# A nanobody against an Allobranchiibius RimI-like enzyme

The target was the ribosomal protein S18 acetylase RimI-like enzyme from Allobranchiibius.

Target sequence: MIRERRQQDLDLLCEIAAALDVAPSSMSGTDPRAWLERDAVELAWVYDMAPVHVAPTTNVVGHVQLYRPTEASSIPALAVCTGRPAGALLAIGRFLIKPQAHDYGIARHLLKQSRSYIQRQGKTAVLDLNANSYLTAEFCEKYGFVDLPCEDPAVAPMIYVG

Starting nanobody, numbered sequentially: QVQLVESGGGLVQPGGSLRLSCAASGFTLSDYTTSWVRQAPGEGFEWVSSITSGGKTVDGDSAKGRFTTSRDDAKNTLYLQMSNLQPEDTGVYYCATRLRSPDGLHVTSWGQGTQVTVSS

All structures and binding effects described here came from computation, not measurement.

## CDR1 and CDR2 near target residues 141–149

The first variant was S35L/K56R. Binder S35 rested on target P149, while binder K56 grazed target G162. Basically, the pair pushed predicted binding sharply downward. No reliable pose emerged, so contacts could not explain the loss, and the starting design remained the reference.

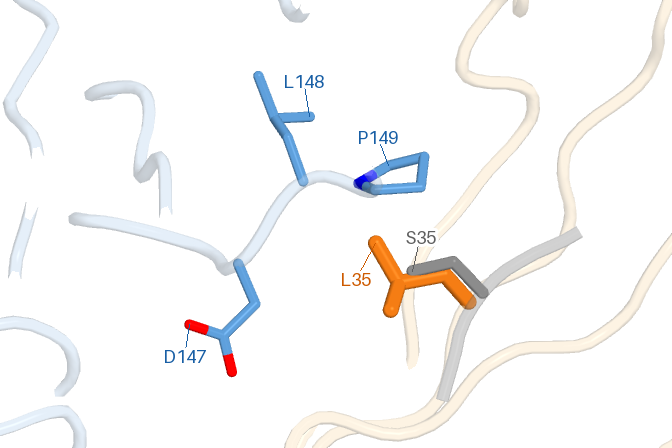
S35L beside target D147, L148 and P149, with the old side chain gray, the new one orange and target residues blue. The close-ups each come from a single predicted structure, whose polar contacts are dashed; the discussion ignores those that don't recur across predictions.

T33K/S53R replaced a threonine that hydrogen-bonded to target E141 and lay against D147, and a serine at the fringe of E141. This variant's modelled grip was looser than the reference's. Binder K33 formed salt bridges with both acids, but R53 found no lasting partner, and the pose shifted, taking binder S35 off target P149. The charge pairing may not have repaid that rearrangement.

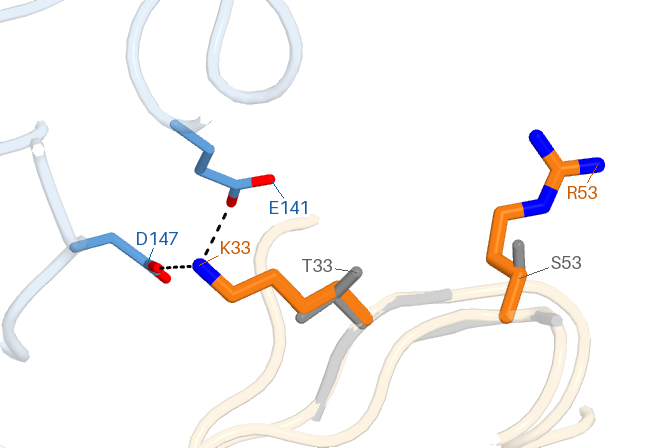
T33K/S53R near target E141 and D147, with the old binder laid onto the new pose.

## CDR3 around target N130

In V58Y/H106Q, the old valine touched target V146 and V161. The histidine sat against target L129 and A156, its backbone bonded to N130. With these substitutions, affinity was predicted to decrease. Binder Y58 kept the valine's partners, whereas Q106 only brushed target P153, making the lost CDR3 contacts the likelier cause.

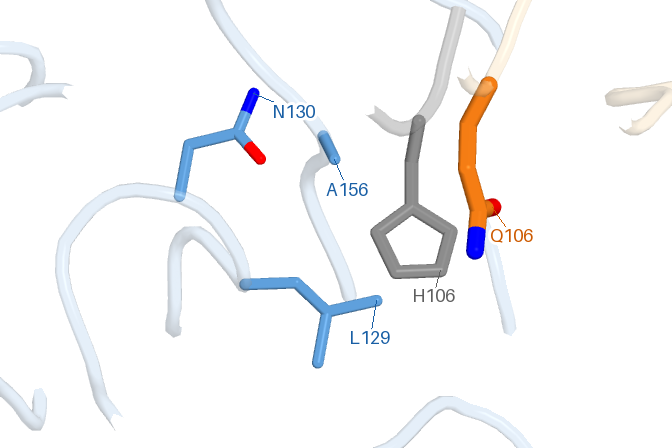
H106Q with target L129, N130 and A156.

L105Y/H106Y changed the same histidine and the adjacent leucine, which leaned on target N130. With both made, binding was expected to be better, and this became the reference. Binder Y105 reached beyond target N130 to V22 and S25 and hydrogen-bonded to the A23 backbone. Binder Y106 retained target L129 and N130, added packing against T136 and A137, and bonded to the A137 backbone. Tyrosine probably suited this region because it offers a broad ring and a hydroxyl for exposed backbone, though neither substitution was tested alone.

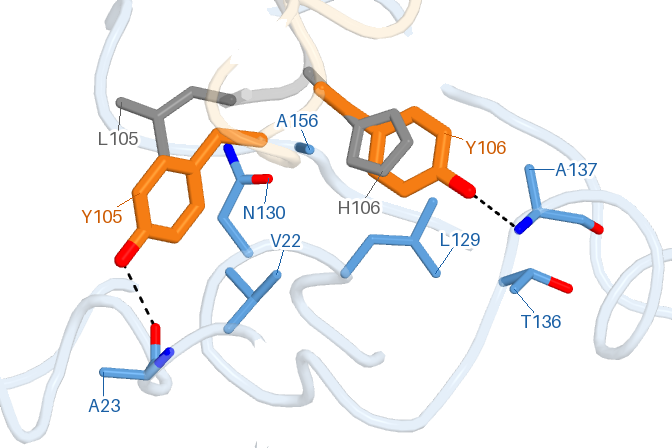
L105Y/H106Y among target V22, A23, L129, N130, T136 and A137.

## The face over target V146 and D147

T33K/T52V altered the threonine bonded to target E141 and another that skimmed target V146. Together they drove predicted binding far downward. Binder K33 made a salt bridge with target E141 and V52 packed against that same acid, while binder V58 lost target V161. Both variants carrying K33 had fallen behind, hinting that lysine fitted poorly despite its complementary charge, although neither isolated it.

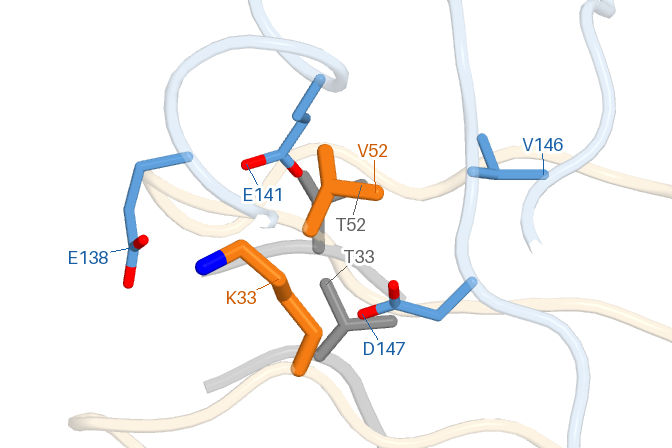
T33K/T52V with target E138, E141, V146 and D147.

S35L/S50T/K56R revisited the first variant's positions, beside target P149 and G162, and also changed a serine lightly touching target V146 and D147. The computed grip was tighter than before, and all three substitutions entered the reference. Binder L35 spread across target D147, L148 and P149, while T50 and R56 hydrogen-bonded to the backbones of target D147 and G162, respectively. In the framework, F45 gained a backbone bond to target E151, and W47 picked up target P149 and I159. Binder A96 and W110 left that proline.

S35L/K56R had fared badly on the starting design, so its effect apparently depended on T50, the CDR3 tyrosines or both.

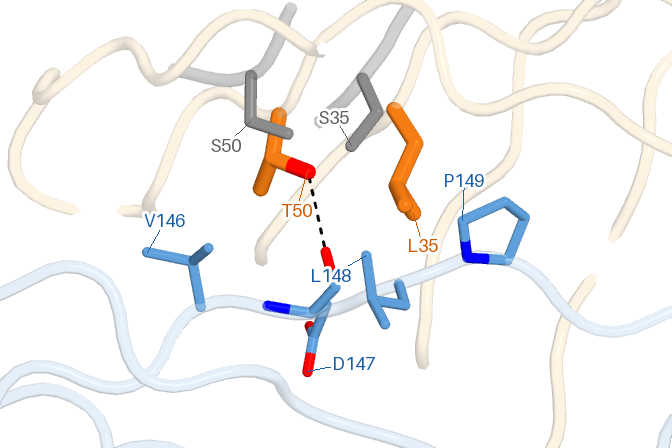
S35L and S50T along target V146, D147, L148 and P149.

## CDR3 and the central contacts

Next came T50N/R56L/G104F/Y105Q. Binder T50, R56 and Y105 bonded to the target backbone at D147, G162 and A23, respectively, and G104 just reached target V22. Affinity was expected to drop steeply with these changes. Binder N50 preserved its bond and F104 settled on target V22, but L56 lost steady contact and Q105 held only target N130. The added ring probably could not replace what the arginine and tyrosine had supplied.

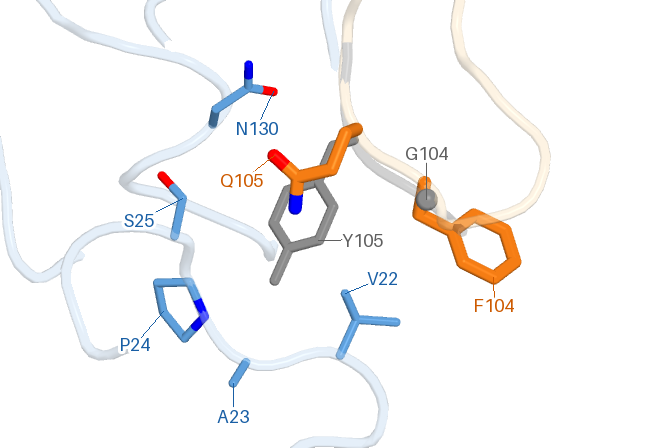
G104F and Y105Q by target V22, A23, P24, S25 and N130.

T50K/R56S/Y105F/Y106L exchanged the side chains bonded to the target backbone at D147, G162, A23 and A137. Once these were made, predicted binding was much poorer. The complex could not be placed with confidence, so lost hydrogen bonds and crowding by the lysine were only guesses at the cause.

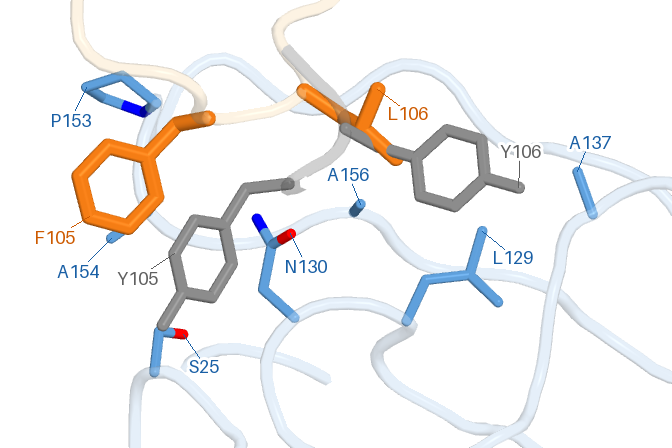
Y105F and Y106L near target S25, L129, N130, A137 and A156.

T50S/R98H/Y106R/V107P again changed binder T50 and Y106, along with V107, which had no stable contact, and R98. That arginine formed a salt bridge with target D147, touched A156 and bonded to the L148 and P157 backbones. The set sent modelled binding a long way down. Again there was no dependable pose to interpret, though histidine lacks arginine's reach and proline might have distorted CDR3.

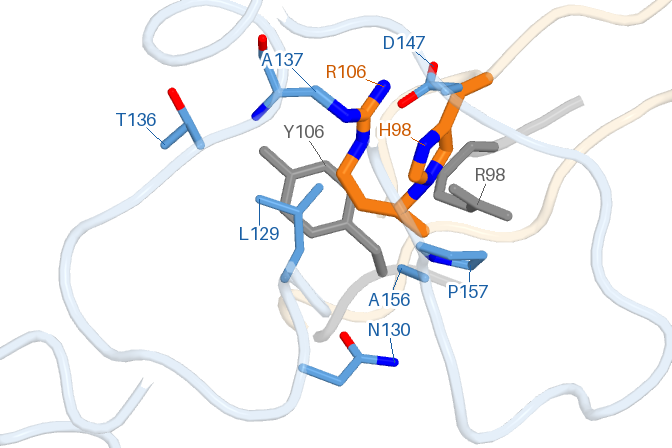
R98H and Y106R with target L129, N130, A137, D147 and P157.

L35S/R98M/Y105L replaced that arginine, the leucine covering target D147 to P149, and the tyrosine spanning target V22 and N130. This variant's predicted hold was far looser. Binder M98 still packed against target D147 and A156, but without the salt bridge or backbone bonds. Binder S35 kept only target P149, and L105 only target N130. Binder A96, T108 and W110 moved onto the proline, apparently too little compensation.

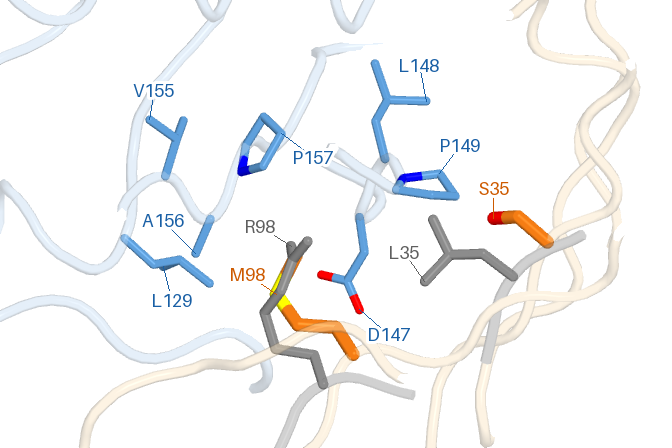
L35S and R98M near target D147, L148, P149, A156 and P157.

## The margins of CDR2 and CDR3

G54S/S101G involved two binder residues with no persistent target contact. Affinity was predicted to stay roughly put, and the reference was unchanged. Neither new residue engaged the target, which probably explained the indifference. Binder R98 lost its packing against target D147 but kept the salt bridge.

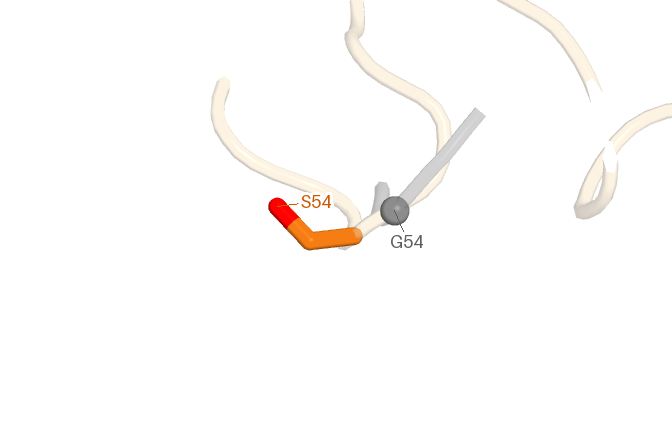
G54S, with no target residue close enough to draw.

G54S/T57V/S101G/V107H repeated that pair and changed two more residues that lacked steady contacts. With all four made, computed binding was better, and this became the reference. None of the new residues held the target, but binder R100 gained a hydrogen bond to the target S133 backbone, while R98 again lost its packing against target D147. The previous variant pointed to T57V or V107H as the difference, perhaps acting through loop shape, but direct contacts did not explain it.

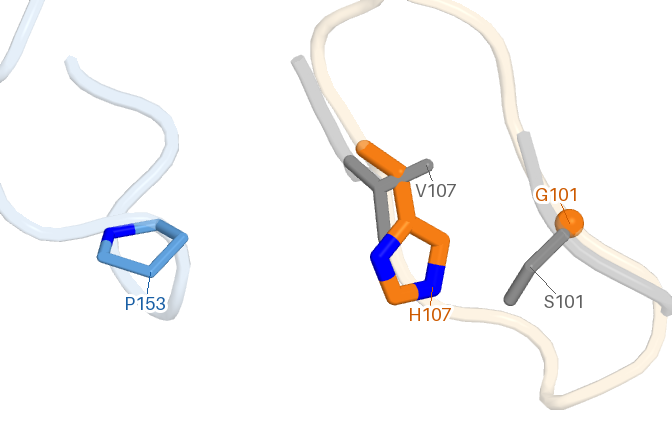
S101G and V107H, with target P153.

## Across the three CDRs

In T52N/Y105T, the threonine had rested against target E141, and the tyrosine against target V22, A23, S25 and N130. In short, the pair moved predicted binding downward. Binder N52 scarcely reached target E141, and T105 only grazed target N130. Hydrogen bonds also disappeared from binder T33 to target D147, R98 to target P157, and R100 to target S133, suggesting a loosening beyond the substituted sites.

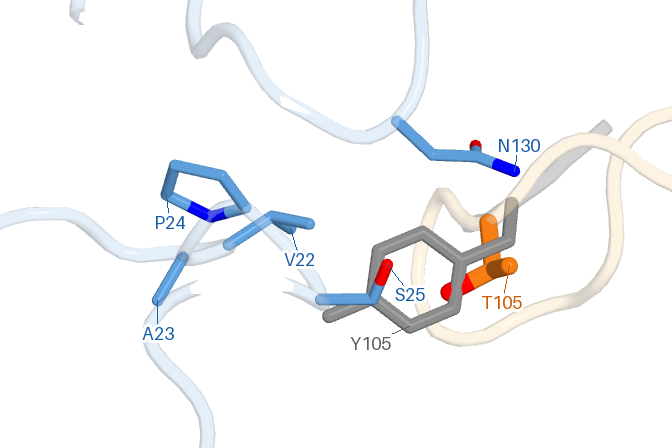
Y105T beside target V22, A23, P24, S25 and N130.

R56K/R98M exchanged the arginine bonded to target G162 and the one paired with target D147. The modelled grip was much weaker than the reference's. Binder K56 kept the backbone bond, while M98 again offered only packing. Losing the polar contacts of R98 seemed the likeliest cause, although binder T33 also lost its bond to target D147 and T52 left target E141.

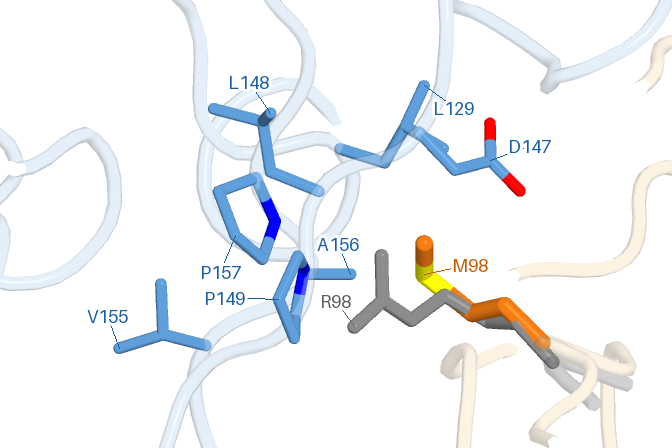
R98M among target D147, L148, P149, A156 and P157.

R56K/V58I combined the same lysine substitution with a change to the valine lying on target V146 and V161. In this case, affinity was expected to decrease greatly. Binder I58 kept both partners, but K56 now hardly met target G162, and the same T33 and T52 contacts vanished from the binder. Those shared losses suggested that R56K had contributed in both variants, though the bulkier isoleucine could also have mattered here.

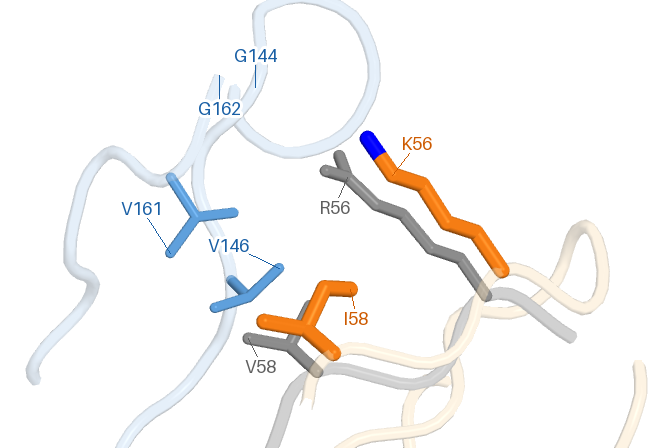
R56K/V58I with target G144, V146, V161 and G162.

L35S/T50S/Y105L restored three starting residues, replacing the leucine over target D147 to P149, the threonine bonded to target D147 and the tyrosine bonded to target A23. With these reversions, binding was predicted to be far poorer. Binder S35 touched only target P149, S50 lost the hydrogen bond, and L105 retained only target N130. Binder F45 also lost its bond to target E151. The smaller side chains probably left both the centre and the CDR3 patch underfilled.

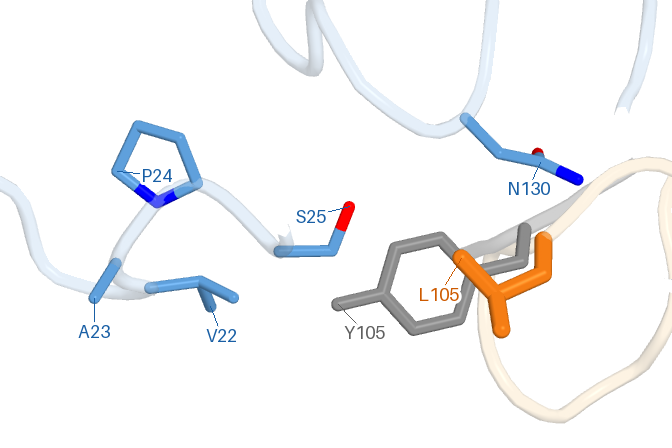
Y105L near target V22, A23, P24, S25 and N130.

## The whole interface

The best design was the G54S/T57V/S101G/V107H variant, which also carried L105Y/H106Y and S35L/S50T/K56R. Its predicted binding was far better than the starting design's, and its interface was modelled with confidence.

Final sequence: QVQLVESGGGLVQPGGSLRLSCAASGFTLSDYTTLWVRQAPGEGFEWVSTITSSGRVVDGDSAKGRFTTSRDDAKNTLYLQMSNLQPEDTGVYYCATRLRGPDGYYHTSWGQGTQVTVSS

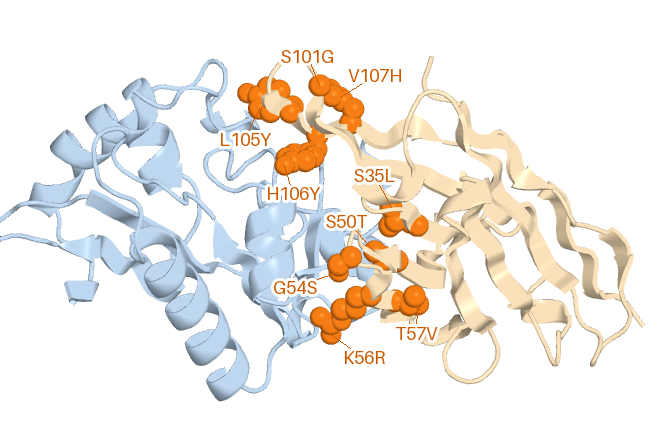
The final complex, with the target pale blue, the binder pale orange and side chains that differ from the start as orange spheres.

The predictions favored a binder that covered target V146 to P149 with hydrophobic side chains and hydrogen-bonded to the surrounding backbone. Binder L35, V37, W47 and V58 supplied the cover, with F45 alongside and binder D61 paired with target R84. Small polar threonines suited binder positions 33, 50 and 52. Arginine was preferred at 98, for target D147 and the nearby backbone, and at 56, for target G162. Tyrosines at 105 and 106 combined ring packing with bonds to the backbones of target A23 and A137.

The predictions disfavored variants with lysine at binder position 33, replacements for either arginine, loss of the CDR3 tyrosines, or a return to serine at 35 and 50. Because substitutions always came in groups, these preferences applied to combinations: L35 and R56, in particular, were favored only in designs that also had T50 and both tyrosines.